What is given here is a predicted shift in binding for each variant; the structures and outcomes alike are computed, and nothing has been measured.

Target, TfoX N-terminal domain-containing protein from unclassified Acidobacteriota: MRRKPRRTSRSLASSGGFETFVLDQLSDLGDVVARKMFGGVGLYCDGFFFGIIARDELYLKTDERTRAAFEAAGSSPFRPFPDRPGTMQYYRVPLDVLESAPELVRWARAAVEVAKRAK
Starting nanobody, numbered sequentially along the chain shown: QVQLQESGGGLVMTGGSLRLSCAVSGRTFSDLDMAWFRQAPGKEREFVSGMSAILDYIYSADSVKDRFTISRDKTKNTVYLQMNSLKPEDTAVYYCAARRGGFSFNLEEPEDYDYWGQGTQVTVSS

Folding the sequences together gives this model.
Amino acid sequence: MRRKPRRTSRSLASSGGFETFVLDQLSDLGDVVARKMFGGVGLYCDGFFFGIIARDELYLKTDERTRAAFEAAGSSPFRPFPDRPGTMQYYRVPLDVLESAPELVRWARAAVEVAKRAK
Amino acid sequence: QVQLQESGGGLVMTGGSLRLSCAVSGRTFSDLDMAWFRQAPGKEREFVSGMSAILDYIYSADSVKDRFTISRDKTKNTVYLQMNSLKPEDTAVYYCAARRGGFSFNLEEPEDYDYWGQGTQVTVSS
Repeated sequence: MRRKPRRTSRSLASSGGFETFVLDQLSDLGDVVARKMFGGVGLYCDGFFFGIIARDELYLKTDERTRAAFEAAGSSPFRPFPDRPGTMQYYRVPLDVLESAPELVRWARAAVEVAKRAK
Repeated sequence: QVQLQESGGGLVMTGGSLRLSCAVSGRTFSDLDMAWFRQAPGKEREFVSGMSAILDYIYSADSVKDRFTISRDKTKNTVYLQMNSLKPEDTAVYYCAARRGGFSFNLEEPEDYDYWGQGTQVTVSS
């Protein structure tokens, strides 16, 4: 994926609606805490920061063990400044994963485990 | 509440290396975004390199990205700037700065930082 993704006003509703949708999808993960961060939303589970909601996208923390699944799905790292170098170890969740609560929970649980190992 | 103290500056020849240190006290180090800025005489303070506490994100200005490396040692509450291949245009006072993590994705704006060290002089001679 080399193009910058375009966001439309029609995808997954407004930022408030998107946050609610993500939290509903993640209900089986456990106690997820959402906090305003970075102009968007940061996600914690068991006190571990594992995800970011920004501009109606969900990004999950990755490491060298989990990154391949995101790359195979065509995802790319979060880039806070599209016209400058610099990436984070947070990758966009593909739409098909996002729309399947069981899949999203599996991917998010892996991200929580990444956060636990990094601490 | 947070105190920052830089060290490691000095005089070095073109092509040389220095490592700057920034000792952090007060608040839990792991909760802080950290950045290095520099200011040459008569110029505005400019961003050098920074790191996000929460995101494990590092970003460096284009002019230094292949020569300077920011890092940290959580056990010593210290942030480092390894400066290699130094050039005369790197001559400046270098400042360590900190802010609460999760404030912004943008690490480059000096106005976003609440805590500053007093600076350490780096002079690169021909």

Q: The first template is the starting nanobody itself. What happens when two neighbours in its CDR2 loop change together, L55F and D56N?

A: The result is a predicted loss, so the template stays as it is. In the template, the binder's Leu55 sits against the target's Phe38, Phe49, Met88 and Tyr90, while the binder's Asp56 forms a salt bridge with the target's Lys61. The model finds no clear placement for the variant, so its new contacts can't be read. One certain difference is charge: asparagine is neutral and can't keep a salt bridge with Lys61. Whether that or the bulkier ring at 55 matters more is left open.

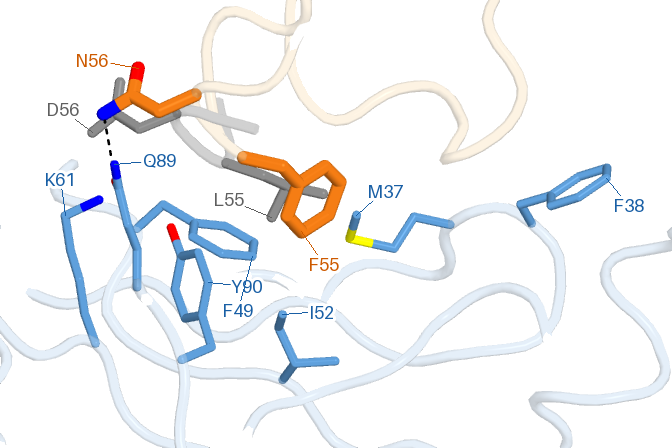
Close-up of L55F and D56N, with the old side chains in gray, the new ones in orange and target residues including Phe38, Phe49, Lys61 and Tyr90 in blue. Throughout, dashed lines are the polar contacts of just the one model drawn; the text counts only contacts that most of the models share.

Q: Moving to CDR3, what do F103D and F105W do as a pair?

A: They bring a predicted gain, and the variant becomes the new template. Phe105 of the binder already lies against the target's Phe38, Ile52, Phe78, Pro80 and Met88. Trp105 keeps most of that set, gives up Ile52, and adds Leu12 and Phe81, along with a hydrogen bond from its side chain to the backbone of Phe38. Position 103 touches the target only lightly, before and after. The larger aromatic surface of tryptophan probably helps in such a greasy spot, though the pair was not split.

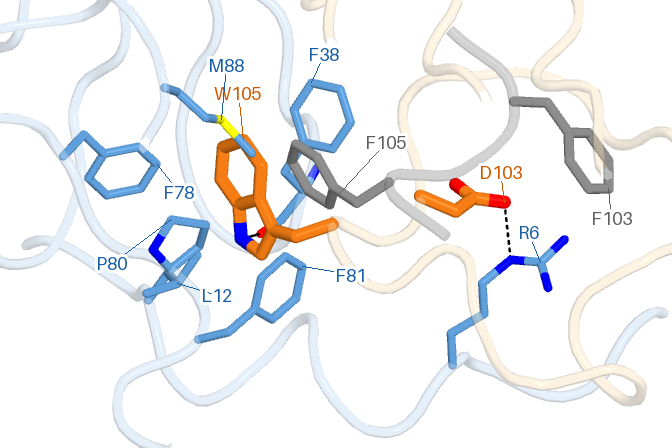
Close-up of F105W and F103D, with target residues including Leu12, Phe38, Phe78, Pro80, Phe81 and Met88.

Q: Back in CDR2, how does the template take L55A together with I58L?

A: Badly: this is a large predicted loss, and the template is kept. Leu55 of the binder covers the target's Phe38, Phe49, Met88 and Tyr90, whereas Ile58 has no steady contact with the target. The variant has no placement the model is sure of. Alanine offers much less greasy surface than leucine, which may be costly in this setting, but the two changes arrive together and can't be told apart.

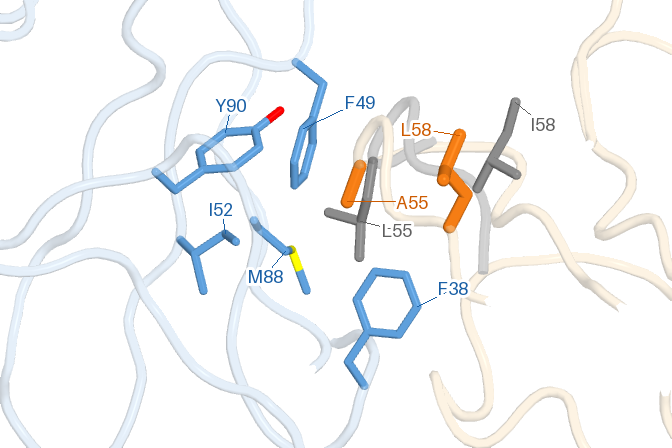
Close-up of L55A and I58L, with the target's Phe38, Phe49, Ile52, Met88 and Tyr90.

Q: What if four positions change at once, L55P in CDR2 and D103L, W105F and N106K in CDR3?

A: There is no clear predicted change, and the template stands. Pro55 holds all of Leu55's contacts and adds the target's Ile52. Phe105 keeps the greasy contacts of Trp105 but not its hydrogen bond to Phe38. At 106, asparagine's contact with Phe81 and hydrogen bond to Arg84 shrink to a light touch on Phe81 by lysine. The whole pose also shifts: the binder's Tyr57 reaches Pro80, while Ile54 loses Phe38 and Asp56 loses its salt bridge with Lys61. Gains and losses may roughly cancel.

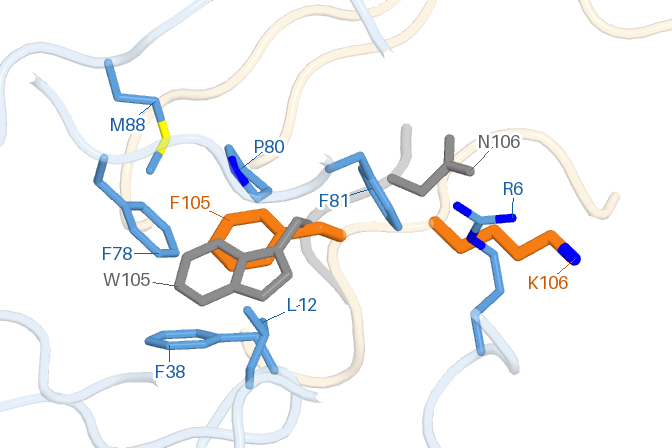
Close-up of W105F and N106K, with target residues including Leu12, Phe38, Phe81 and Arg84.

Q: Can CDR3 absorb G102I, S104D, W105L and D114E together?

A: The answer is a predicted loss, with the template unchanged. Gly102 of the binder shares a backbone-to-backbone hydrogen bond with the target's Phe38, Ser104 grazes the same residue, and Trp105 fills the greasy patch from Leu12 to Met88. Asp114 has no steady contact. The modelled variant doesn't settle, so the fate of each contact is unknown. Leucine lacks tryptophan's broad aromatic surface, a likely part of the cost, but three other changes came with it.

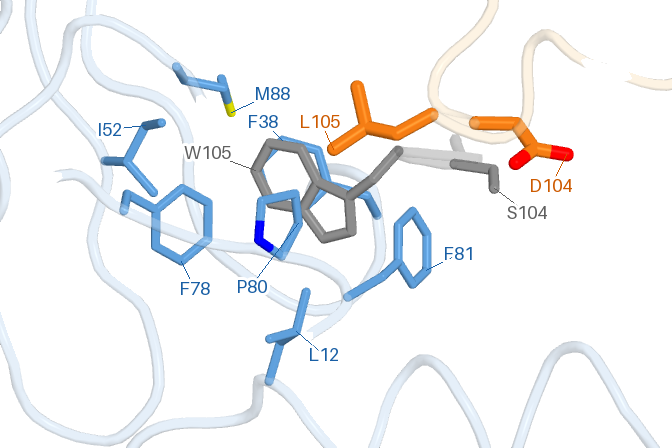
Close-up of W105L and S104D, with target residues including Leu12, Phe38, Phe78, Pro80 and Met88.

Q: What do S104R and E108D do in the same loop?

A: No clear change is predicted, and the template remains. Arg104 places a positive charge near the target's Arg6, where Ser104 had only brushed Phe38. Asp108 keeps the salt bridge that Glu108 makes with the target's Arg84. Aspartate and glutamate carry the same charge, which likely explains why that contact survives. The like charges at 104 look unhelpful, yet no net penalty shows.

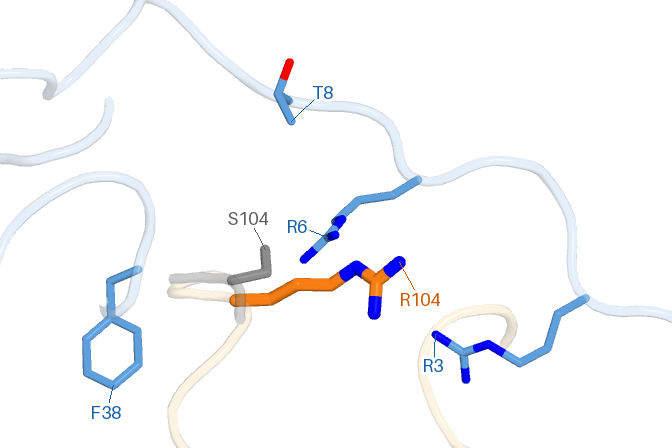
Close-up of S104R, with the target's Arg3, Arg6, Thr8 and Phe38.

Q: In CDR2, what comes of I54P with I58L?

A: A large predicted loss, so the template is unchanged. The binder's Ile54 rests on the target's Met37, Phe38 and Phe49, and Ile58 makes no steady contact. With no trustworthy placement for the variant, the contacts don't explain the result, nor do they say which change is responsible.

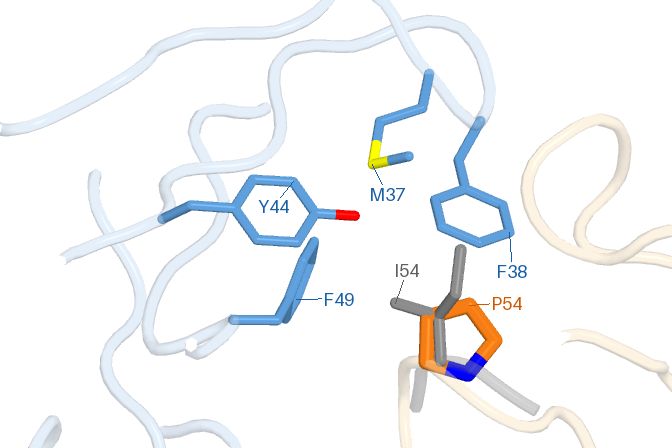
Close-up of I54P, with the target's Met37, Phe38, Tyr44 and Phe49.

Q: How do R99H and G102E, both in CDR3, fare together?

A: They give a large predicted loss, and the template is retained. Arg99 has no steady contact with the target. Gly102 does, through its backbone hydrogen bond with the backbone of Phe38. The model can't place the variant with confidence. Glycine has no side chain, so glutamate adds bulk and charge right beside that contact, which may be what disturbs it.

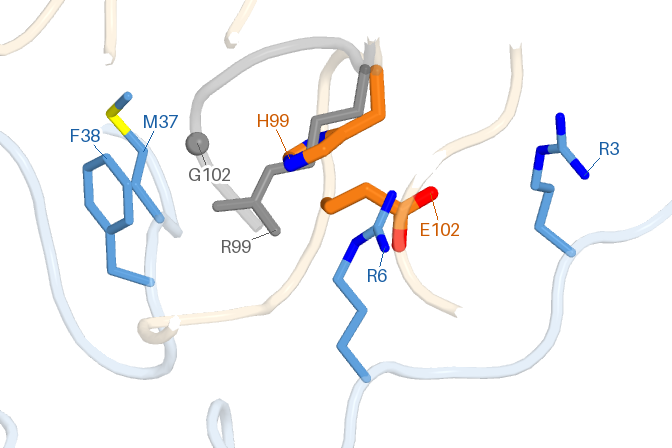
Close-up of G102E and R99H, with the variant laid onto the earlier design's pose and the target's Arg3, Arg6, Met37 and Phe38 drawn.

Q: What if two CDR2 contact residues turn polar or charged, through L55N and Y57K?

A: Again a large loss is predicted, and the template holds. Leu55 lies on the target's Phe38, Phe49, Met88 and Tyr90, and Tyr57 lies on Met88. The variant yields no dependable pose. Asparagine and lysine are poor matches for these mostly greasy neighbours, a plausible reason for the drop, though the share of each is unknown.

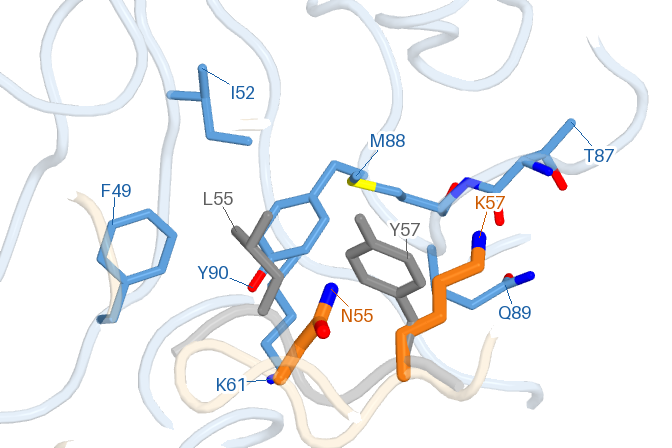
Close-up of L55N and Y57K, with the variant laid onto the earlier design's pose and target residues including Phe49, Lys61, Met88 and Tyr90 drawn.

Q: What happens when I54P, L55A and D56E in CDR2 are joined by N106E in CDR3?

A: This combination brings a predicted gain and becomes the new template. Pro54 keeps Ile54's contacts with Met37, Phe38 and Phe49. Ala55 retains only Phe49, and Glu56 swaps the Lys61 salt bridge for light touches on Lys61, Thr87 and Met88. Glu106 now forms a salt bridge with the target's Arg84, where Asn106 had a hydrogen bond. Elsewhere, the binder's Tyr57 gains Pro80 and Gly86, and Ile58 gains a backbone-to-backbone hydrogen bond with Thr87. The new charge pairing at 106 probably contributes, but credit belongs to the set of four.

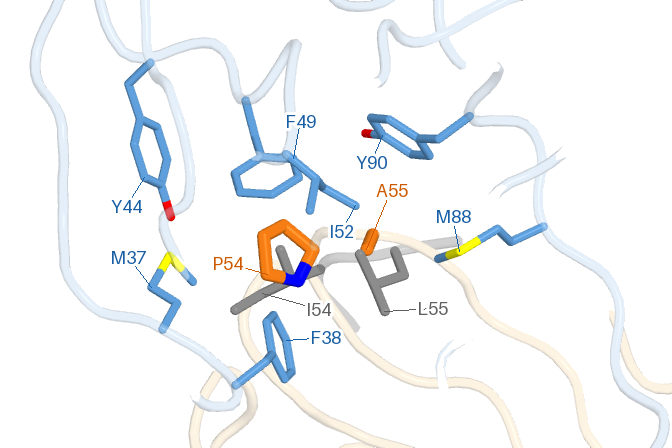
Close-up of I54P and L55A, with target residues including Met37, Phe38, Phe49 and Tyr90.

Q: Starting from that template, what do S52T and I58L do in CDR2?

A: The pair gives a large predicted gain and is carried forward as the template. Ser52 has no steady contact with the target, while Thr52 rests on Phe38. Leu58 keeps the backbone hydrogen bond with Thr87 that Ile58 had. Threonine's extra methyl group may account for the new greasy contact, but the contacts don't show what Leu58 adds, and the two changes were not separated.

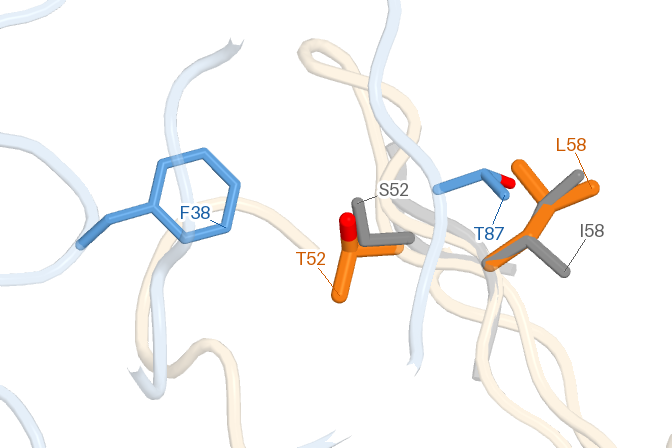
Close-up of I58L and S52T, with the target's Phe38 and Thr87.

Q: Does CDR1 matter, judging by S30G with D31N?

A: No real change is predicted, and the template stays put. Neither Ser30 nor Asp31 has a steady contact with the target, and neither do Gly30 and Asn31. With nothing touched before or after, a flat result is unsurprising.

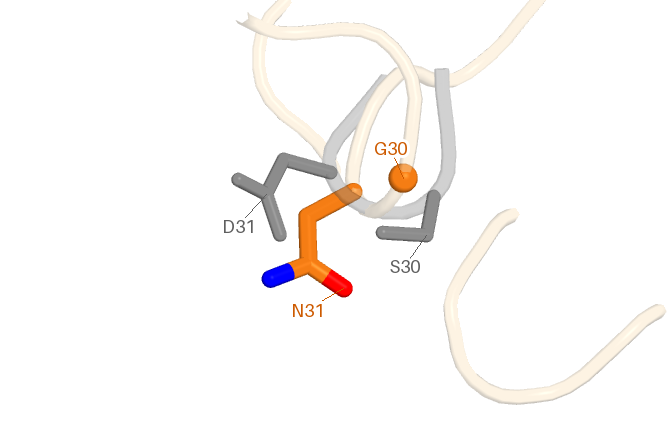
Close-up of S30G and D31N, with no target residue close enough to be drawn.

Q: What do the two CDR2 tyrosines contribute, if they change as Y57F and Y59G?

A: The outcome is a predicted loss, leaving the template in place. Phe57 keeps every listed contact of Tyr57, with the target's Pro80, Phe81, Gly86 and Met88. Gly59 loses Tyr59's contacts with Arg84 and Pro85. The binder's Glu109 gains a salt bridge with the target's Arg7, evidently not enough to compensate. Losing the whole side chain at 59 is the likelier cause, though the missing hydroxyl at 57 can't be ruled out.

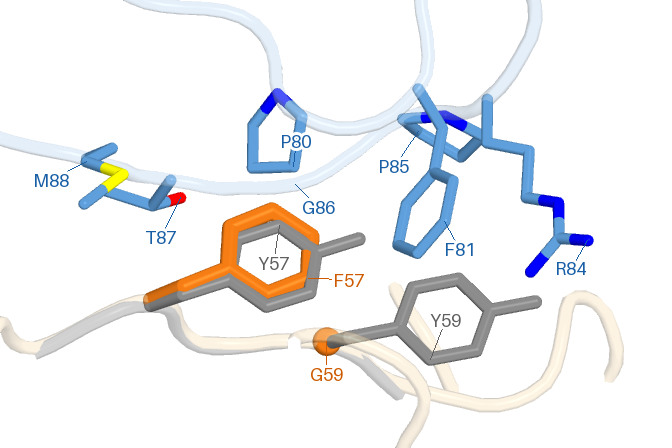
Close-up of Y57F and Y59G, with target residues including Pro80, Phe81, Arg84, Pro85 and Met88.

Q: And a wider set, A53Q in CDR2 with R99H, D103E and E106F in CDR3?

A: It carries a large predicted loss, and the template is kept. Ala53 and Asp103 only graze the target, and Arg99 has no steady contact. Glu106 is the busy one, with salt bridges to the target's Arg7 and Arg84 and packing against Phe81. No clear pose emerges for the variant. Phenylalanine has no charge to offer those arginines, which may explain part of the drop, but four changes are mixed here.

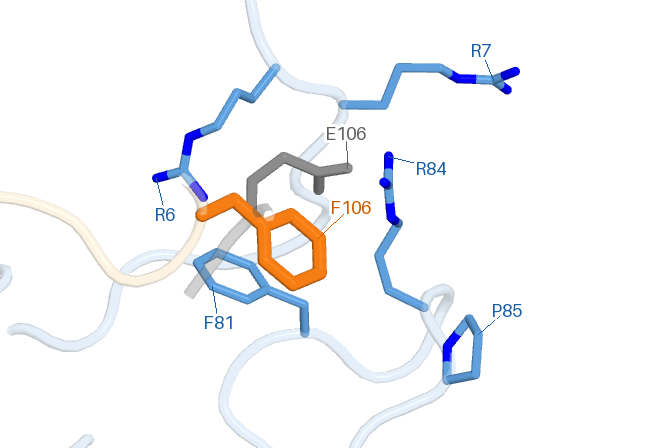
Close-up of E106F, with the target's Arg6, Arg7, Phe81, Arg84 and Pro85.

Q: What if position 54 returns to isoleucine while the tryptophan shrinks, P54I with W105F?

A: A predicted loss follows, and the template does not move. Ile54 makes the same contacts as Pro54, with Met37, Phe38 and Phe49. Phe105 keeps most of Trp105's neighbours but loses the target's Ile52, and the binder's Thr52 comes away from Phe38. The smaller ring at 105 is a reasonable suspect. The contacts show no cost for isoleucine, which doesn't prove there is none.

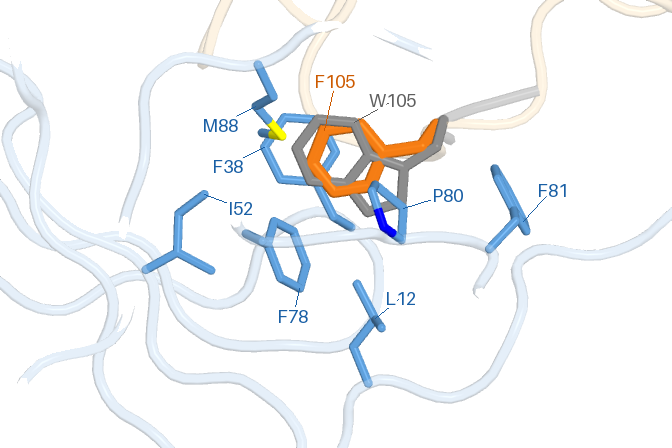
Close-up of W105F, with target residues including Leu12, Phe38, Ile52, Phe78 and Met88.

Q: How about P54I with Y57N instead?

A: Here the predicted loss is large, and the template is unchanged. Tyr57 spans the target's Pro80, Phe81, Gly86 and Met88, and Pro54 covers Met37, Phe38 and Phe49. The variant lacks a pose worth reading. Asparagine is small and polar, with no aromatic ring to cover that surface, so Y57N may well weigh heavily, but P54I came along with it.

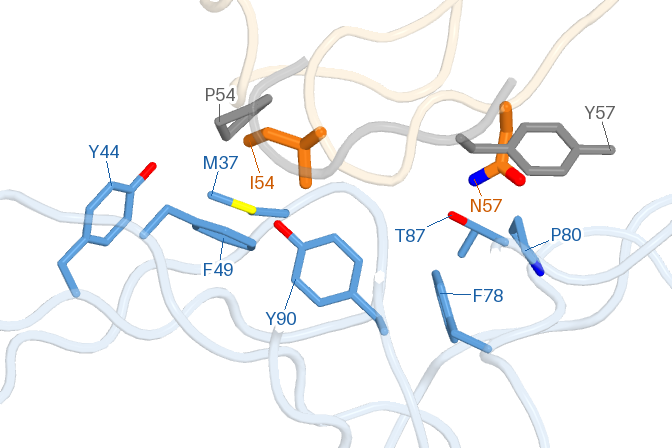
Close-up of P54I and Y57N, with target residues including Met37, Phe49, Pro80 and Thr87.

Q: Finally for CDR3, what do W105M and E106K do side by side?

A: They cause a large predicted loss, so the template is not replaced. Met105 still meets Phe38, Phe78, Pro80, Phe81 and Met88 but loses Leu12 and Ile52. Lys106 gives up the salt bridges with Arg7 and Arg84 and only skims Phe81 and Arg84. Thr52 also loses Phe38, and Ala55 loses Tyr90. A positive lysine facing two positive arginines is a likely handicap, alongside the lost aromatic ring.

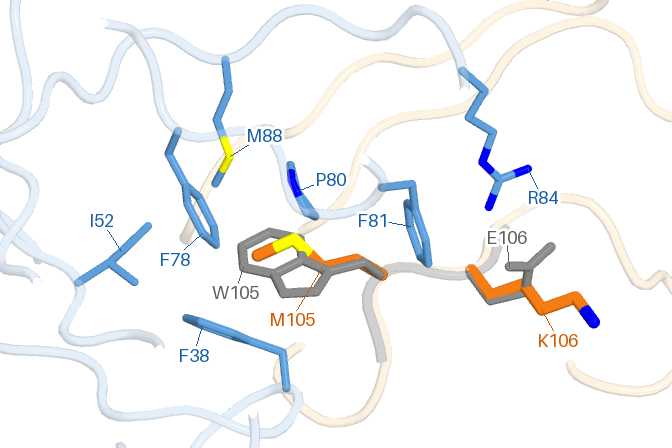
Close-up of W105M and E106K, with target residues including Phe38, Ile52, Phe81 and Arg84.

The best design overall is therefore the template set by S52T and I58L. Relative to the starting nanobody it carries S52T, I54P, L55A, D56E, I58L, F103D, F105W and N106E, with a large predicted gain in total.

Best design: QVQLQESGGGLVMTGGSLRLSCAVSGRTFSDLDMAWFRQAPGKEREFVSGMTAPAEYLYSADSVKDRFTISRDKTKNTVYLQMNSLKPEDTAVYYCAARRGGDSWELEEPEDYDYWGQGTQVTVSS

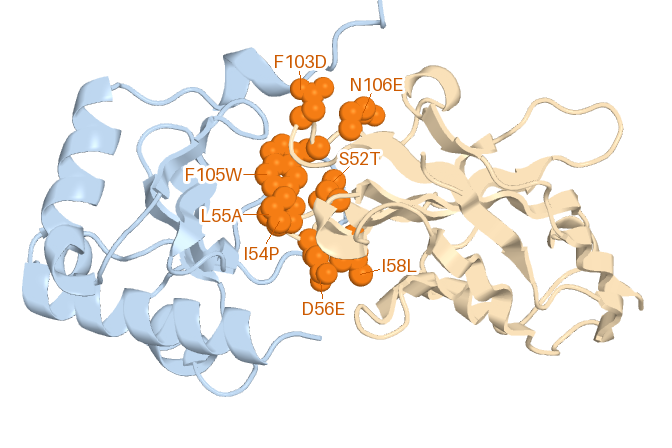
The whole final complex, with the target in pale blue, the binder in pale orange and the side chains that differ from the start as orange spheres.

What does this target want from a binder? The predictions favor a broad aromatic side chain at position 105, ideally tryptophan, set into the greasy patch formed by the target's Leu12, Phe38, Ile52, Phe78, Pro80, Phe81 and Met88. Leucine and methionine there come with losses, and phenylalanine with a flat result or a loss, always alongside other changes. Next door, position 106 suits an acid that can pair with Arg7 and Arg84; lysine and phenylalanine appear only in variants that fare no better or much worse. Glu108 supports the same arginine, and aspartate seems able to stand in for it.

Gly102 is best left alone, since both variants that replace it lose. In CDR2, an aromatic residue at 57 and the tyrosine at 59 look worth keeping, and polar or charged replacements at 57 are best avoided. Positions 54, 55 and 58 depend on their surroundings: I54P, L55A and I58L each appear in a variant with a large predicted loss, yet all three sit in the best design. They are better judged as a set, with Thr52 as a small companion against Phe38. CDR1 changes at 30 and 31 appear neutral. In short, the predictions favor aromatic surface for the greasy patch, negative charge for the arginines around it, and caution about adding positive charge nearby.